# Fitting a nanobody to the helices and loops of a response regulator

One leucine on this target offers a binder two things: a greasy side chain to lean on and a backbone to hydrogen-bond with. The target is a two-component system response regulator from Caulobacter vibrioides, and the binder is a nanobody. Every structure and binding outcome here is computed, and none is measured.

Target sequence: MPPAVIAVIDDDALVRAAIASLIRSYDYQTIVFASAAEFLATPPEAVSCIVSDLQMPELTGLDLARALHAADGPPLILMTAHSTPSARQDAADAGVRAVLEKPLDPEVLVAVIRDAITDRA

Starting nanobody: EVQLQESGGGLVQAGGSLRLSCAASGSISRIQLMGWYRQAPGKQREVVAVINSDGEALYVDSVKGRFTISRDNAKNTVYLQMNSLKPEDTAVYYCNVKYVSGLLKGEWGKGTLVTVSS

Predicted starting complex, target first:
Amino acid sequence: MPPAVIAVIDDDALVRAAIASLIRSYDYQTIVFASAAEFLATPPEAVSCIVSDLQMPELTGLDLARALHAADGPPLILMTAHSTPSARQDAADAGVRAVLEKPLDPEVLVAVIRDAITDRA
Amino acid sequence: EVQLQESGGGLVQAGGSLRLSCAASGSISRIQLMGWYRQAPGKQREVVAVINSDGEALYVDSVKGRFTISRDNAKNTVYLQMNSLKPEDTAVYYCNVKYVSGLLKGEWGKGTLVTVSS
């Protein structure tokens, strides 16, 4: 079977590249976006999971999650430097699969991605 | 295939209003997300507003309070009410629909020009 494609959304180019490289090291494919607006304007056809930064200019990862909730889209995982109980509740209400704190543990990130893809079927 | 037709663009004075419409036709059994995007000369296309099938709308900051997106699911039509127009709103406006569950596959309209003169 072809590798699953993971979309990576983060406005910090170095963080985006590092996360994409990490995900590819576990035999996934990645497609990268610098913003939620870019993702919405040119969405890939076959994305199995979305990993997005929460804090981004203009449209946040939570804004993206809300737009996609009723669209029955791919599972979405948020990354943040600082999670709060209210942010976690808002993410859950928007259908976000998980909220991970930076710096990311590679094994936790990959496990969350794998679980999200498996449960989507 | 889905076909999209935008209408309602034109020339308007700053402070004026326009209402854009976009009707989707063809094989449109399940439209999940509808939206308006714009592209000014020499710039990349950017999102203006999107609305999901539950009617939840999202706007970029530059249009909040001035623009209202709405949809008529029975007619598969999305609208953009643009009030308090500014010269920086001048652009070609495109509608986009996304359908087919889980894939965010979508179609683009041909665009309608909005020109706001000062």

Numbering runs sequentially along each chain, with no antibody scheme. That leucine is the target's L40, and the nanobody's Y37 and K98 both bond to its backbone. Each candidate adds mutations to the baseline, the best design so far. Mutations always refer to the nanobody.

## The binding loops and the target's surface

The first candidate carries L103G, in CDR3, where the leucine rests on the target's A46. If this were the only difference from the baseline, would predicted binding remain the same? No, it would increase, and L103G is kept. The glycine only grazes the target's V47, but neighbouring L104 gains a backbone hydrogen bond to that valine, and the nanobody's R30 forms a salt bridge with the target's D72. A bond from G102 to the target's R120 is lost. Glycine's flexibility may let the loop settle differently.

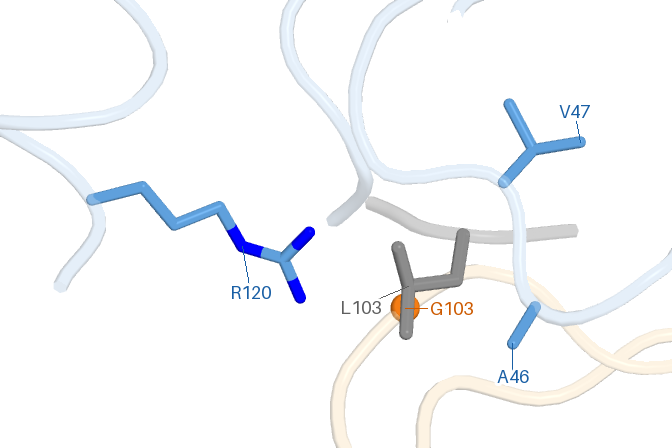
L103G near the target's A46, V47 and R120, with the old binder laid onto the new pose, the old side chain gray, the new one orange and target residues blue. In every panel, a dashed line is a polar contact in that particular model; the discussion ignores those that don't recur across predictions.

Next come Q32R, L33V and E56I together. Q32 bonds to the backbone of the target's L68 and touches D72, L33 lies against its A67, and E56 brushes its R66. Which word fits this candidate's predicted binding, stronger or weaker? Weaker, by far. No reliable pose emerges, so there are no new contacts to read, and the blame cannot be assigned to one mutation.

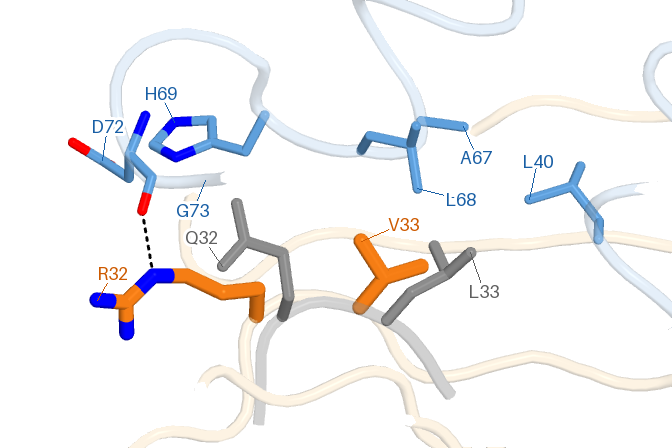
Q32R and L33V, with the target's A67, L68 and D72.

V100W enlarges a CDR3 valine that only skims the target's D72, G73, P74 and R120. Is it expected to harm or help the complex? It helps, and joins the baseline. The tryptophan lies against the target's G73, P74, P75 and R120. Glycine and proline offer a good surface for a flat ring, which probably covers what valine cannot reach.

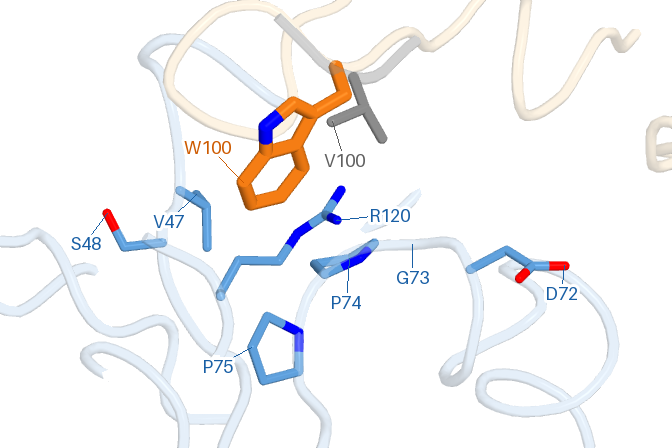
V100W beside the target's G73, P74, P75 and R120.

W100F puts a smaller ring on that same patch. In which direction does predicted affinity shift? Sharply downward, so tryptophan stays. Phenylalanine keeps the target's G73 and P74 but loses P75 and R120, while the nanobody's L58 leaves the target's L59. Being aromatic is apparently not enough without the larger ring's reach.

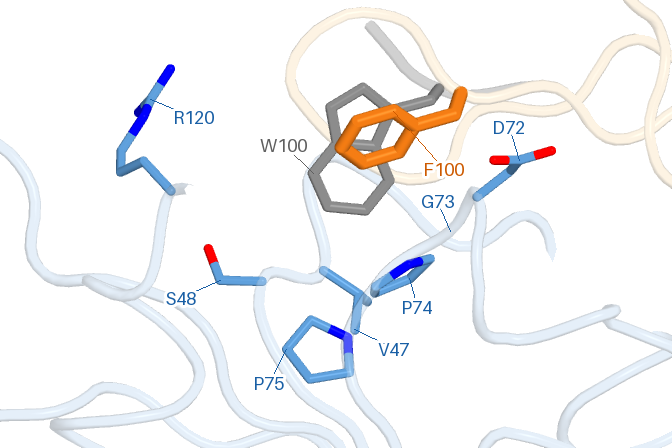
W100F beside the target's G73, P74, P75 and R120.

Q32N shortens a CDR1 glutamine that now bonds to the backbone of the target's D72. Is this candidate predicted to bind less or more avidly than the baseline? More avidly, and it becomes the new baseline. Asparagine makes only glancing contact with the target's D72 and G73, while W100 gains the target's S48. Losing a hydrogen bond does not explain a gain, though the shorter side chain may let CDR3 sit better.

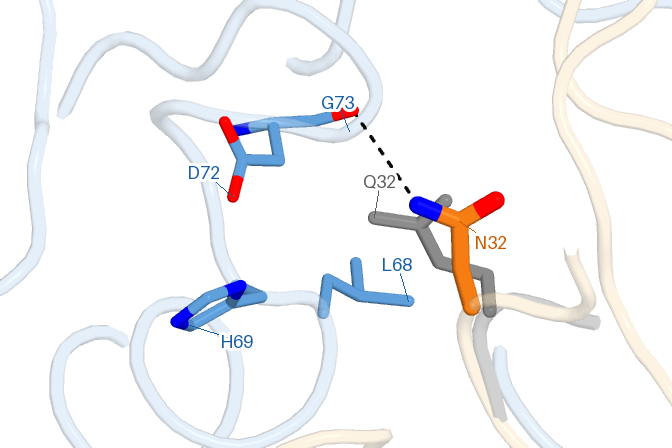
Q32N near the target's D72 and G73.

Y99S replaces a CDR3 tyrosine that has no lasting contact with the target. With only this difference, would predicted binding stay the same? No, it would fall steeply, and the candidate is dropped. Serine makes no steady contact either, but W100 trades the target's S48, P75 and R120 for L68, D72 and G73. In this pose, the tyrosine may help position its neighbour.

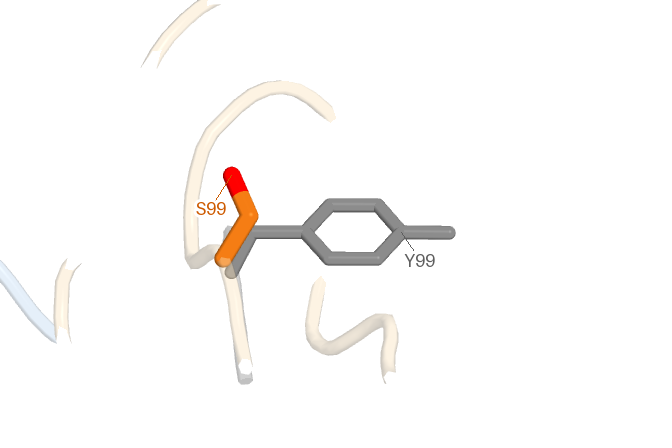
Y99S, with no target residue close enough to be drawn.

## The flanks of the site

E56V, L58N and G103E arrive together. E56 grazes the target's R66 and H69, L58 packs against its L59 and D63, and G103 skims its V47. Is predicted binding stronger or weaker? Much weaker, so the baseline stands. V56 loses touch with the target, N58 only brushes its D63 and A67, and E103 meets its A46. Poorer packing at 58 or a stiffer loop at 103 could be responsible, but this candidate cannot separate them.

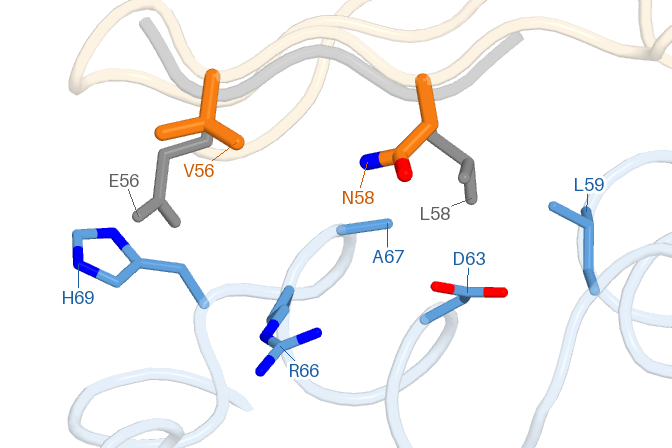
L58N and E56V, with the target's L59, D63, R66 and A67.

R30G removes a CDR1 arginine that by now is only loosely in touch with the target's D72. Is that harmful or helpful to the modelled complex? Harmful, and the arginine stays. Glycine makes no steady contact, and the nanobody's D61 stops packing against the target's E58. A positive charge near D72 may be useful even without a firm salt bridge.

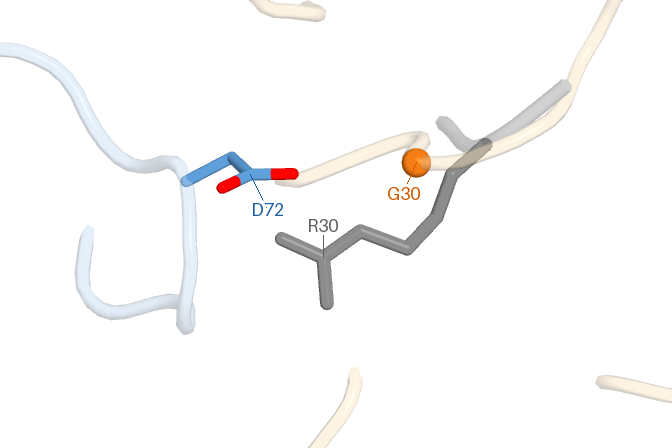
R30G near the target's D72.

L58V trims the CDR2 leucine that lies on the target's L59 and D63. Which way does predicted affinity move? Far downward, and the mutation is discarded. Valine keeps D63 but loses L59, and the nanobody's D61 loses its packing and backbone hydrogen bond with the target's E58. In this pose, leucine's length seems to hold the edge of the interface together.

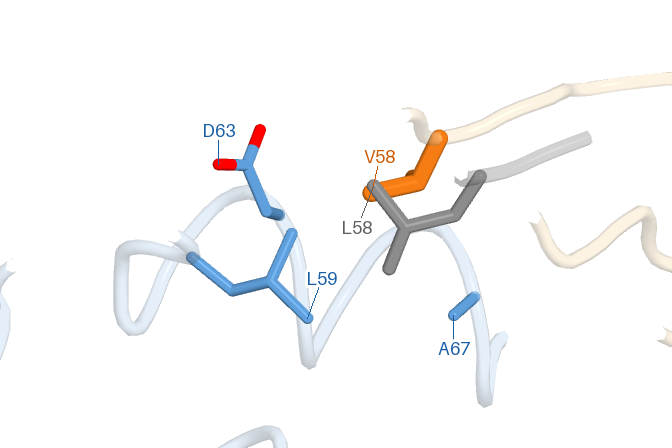
L58V beside the target's L59, D63 and A67.

L104I alters a CDR3 leucine that touches the target's F39, V47 and P74 and pairs backbones with that valine. Should we expect less or more avid binding? Less avid, so leucine remains. Isoleucine keeps the packing and adds the target's P43, but the backbone bond disappears and W100 slips off the target's S48, P75 and R120. Branching next to the backbone may constrain the loop unfavorably.

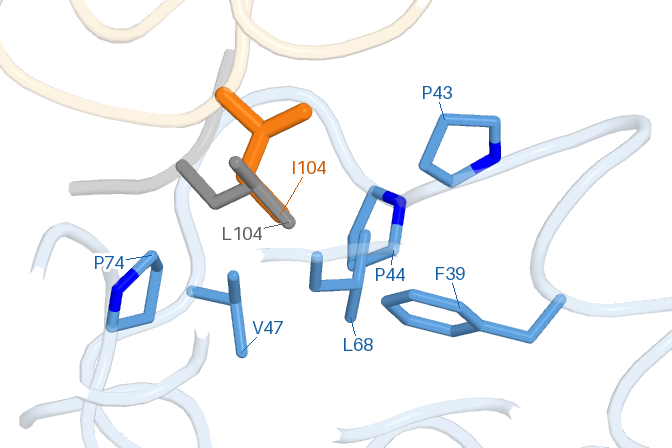
L104I among the target's F39, P43, V47 and P74.

## Around the target's P43 and A67 to D72

Another candidate combines I31K, Y99S and G106E. Neither I31 nor Y99 has a steady target contact, and G106 just grazes the target's P44. With these differences, would predicted binding remain the same? No, it would increase, and all three are carried forward.

The pose shifts. K31 packs against the target's A71 and D72 and forms a salt bridge with D72, S99 brushes its A71, and E106 rests on its P43. N32 gains a backbone bond to the target's A70, W100 exchanges the target's S48 and P75 for L68, and L58 leaves the target's L59. The salt bridge is a plausible contributor, but no mutation can take sole credit. Y99S alone lowers predicted binding, so its effect may depend on its company.

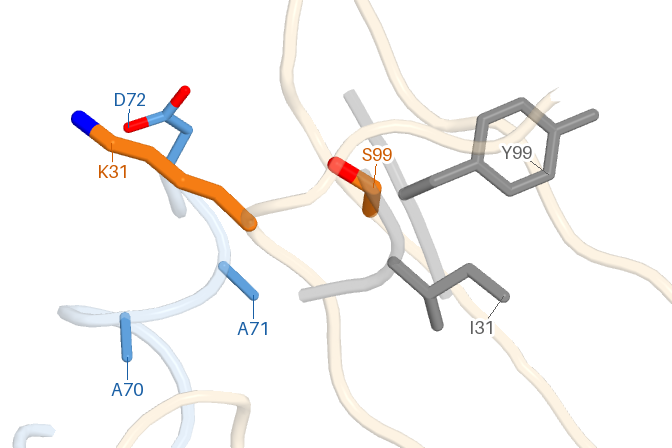
I31K and Y99S near the target's A70, A71 and D72, with the old binder laid onto the new pose.

L33Y, N52W and L104I follow as a set. L33 sits on the target's A67, N52 bonds to the backbone of its R66 and touches A70, and L104 now rests on its P43. Is binding predicted to be stronger or weaker? Far weaker, with no dependable pose, so none is kept. Large rings may crowd the target's helix, though the individual effects are unresolved.

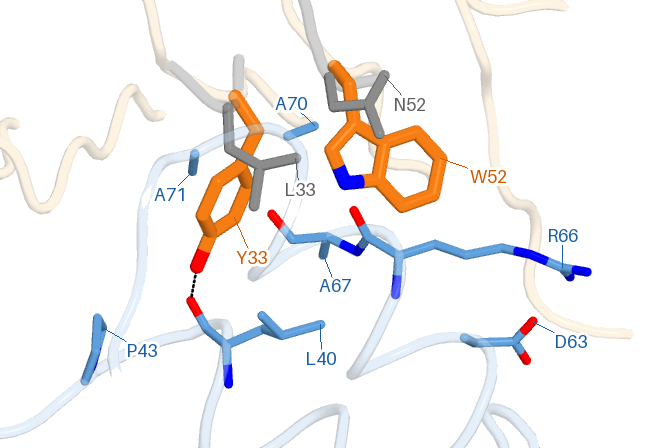
N52W and L33Y, with the target's R66, A67 and A70.

L104V shortens the leucine resting on the target's P43. Does it harm or help the predicted complex? It harms it, and is set aside. Valine has no steady target contact, E106 also leaves P43, and N32 and W100 lose their backbone bonds to the target's A70 and A71. Like isoleucine, valine branches beside the backbone, which may again disturb the loop, and it has less reach too.

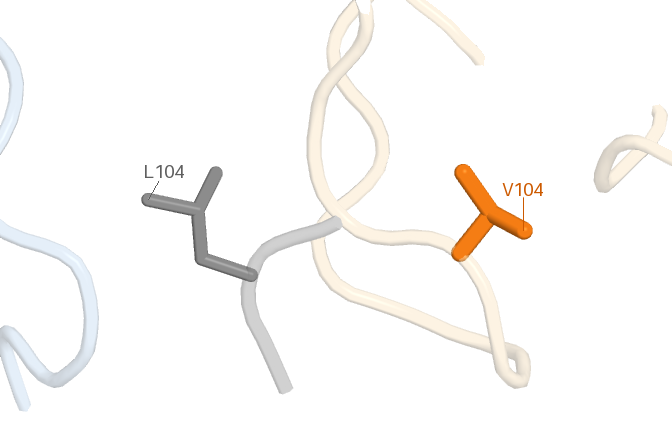
L104V, with the old binder laid onto the new pose and no target residue close enough to be drawn.

Now L33Y comes alone, replacing the leucine on the target's A67. Where does predicted affinity go? Far down, so leucine stays. Tyrosine touches the target's L40 and A71 and bonds to the L40 backbone, while E106 loses the target's P43. The new contacts do not explain the drop, but the ring may be too bulky to sit on A67 as leucine does.

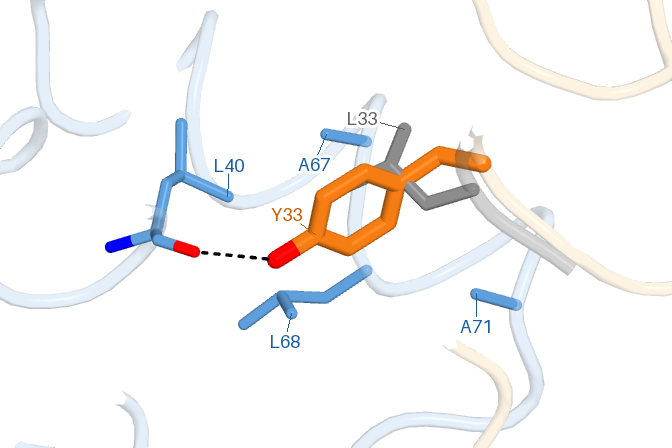
L33Y among the target's L40, A67 and A71.

## CDR2 along the target's D63 and R66

E56I, on its own, replaces the glutamate that skims the target's R66. Is the candidate predicted to bind less or more avidly? About equally, and the baseline is unchanged. Isoleucine skims R66 too, and W100 gains the target's F39. The glutamate's charge seems to add little at so loose a contact.

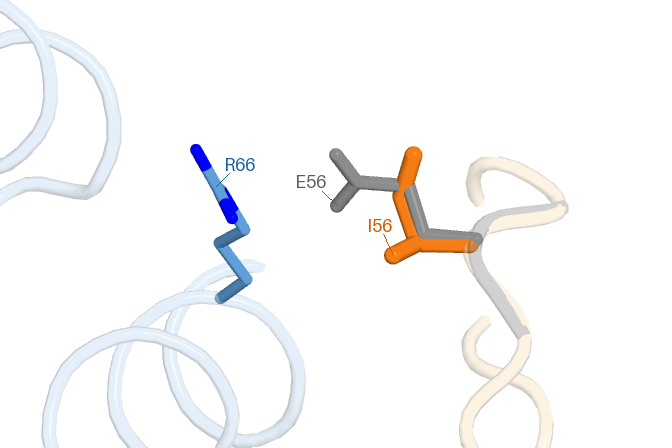
E56I near the target's R66.

L58T changes a leucine that, since the pose shift, packs only against the target's D63. If this were the only difference, would predicted binding remain the same? Yes, roughly, and the baseline stands. Threonine keeps D63 and the nanobody's V60 picks up the target's L59, though N32 loses its bond to the target's A70. Threonine is about the size of valine, so the contrast with L58V may reflect the new pose, where leucine has no L59 contact to lose.

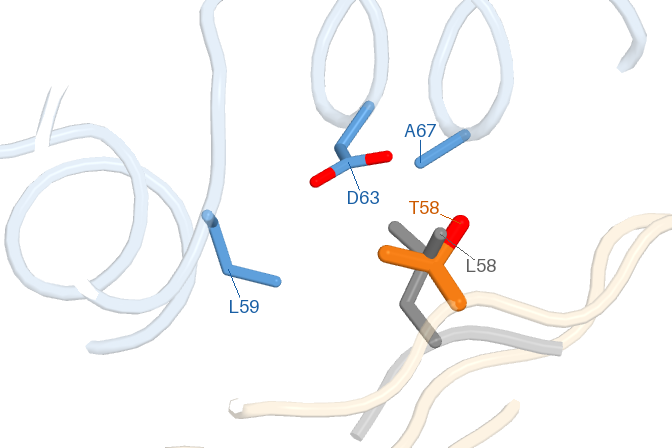
L58T beside the target's L59, D63 and A67.

## What this target wants from a binder

The best design carries I31K, Q32N, Y99S, V100W, L103G and G106E. It is predicted to bind far better than the starting nanobody, with a confidently modelled interface.

Final nanobody: EVQLQESGGGLVQAGGSLRLSCAASGSISRKNLMGWYRQAPGKQREVVAVINSDGEALYVDSVKGRFTISRDNAKNTVYLQMNSLKPEDTAVYYCNVKSWSGGLKEEWGKGTLVTVSS

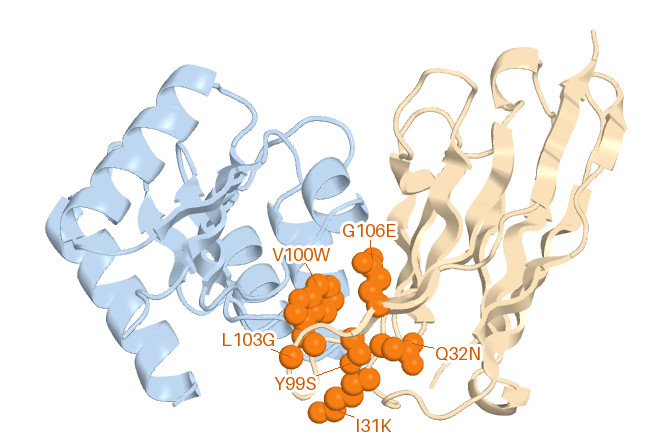
The whole final complex, with the target pale blue, the binder pale orange and side chains that differ from the start as orange spheres.

The predictions favor tryptophan at nanobody position 100, covering the target's L68, A71, G73 and P74. They favor positive charge near the target's D72, with R30 retained and K31 forming the salt bridge, although K31 is never tested alone. Asparagine suits position 32 and glycine suits 103, while leucines at 33 and 104 rest on the target's A67 and P43.

The target's backbone also carries the modelled interface. The nanobody's Y37 and K98 bond to it at L40, N52 at R66, N32 at A70 and W100 at A71. Position 56 tolerates isoleucine, and 58 tolerates threonine in the final pose.

The predictions argue against a smaller ring at 100, tyrosine at 33, glycine at 30, and isoleucine or valine at 104. Shrinking 58 looks costly while it reaches the target's L59, and serine at 99 is favored only together with K31 and E106.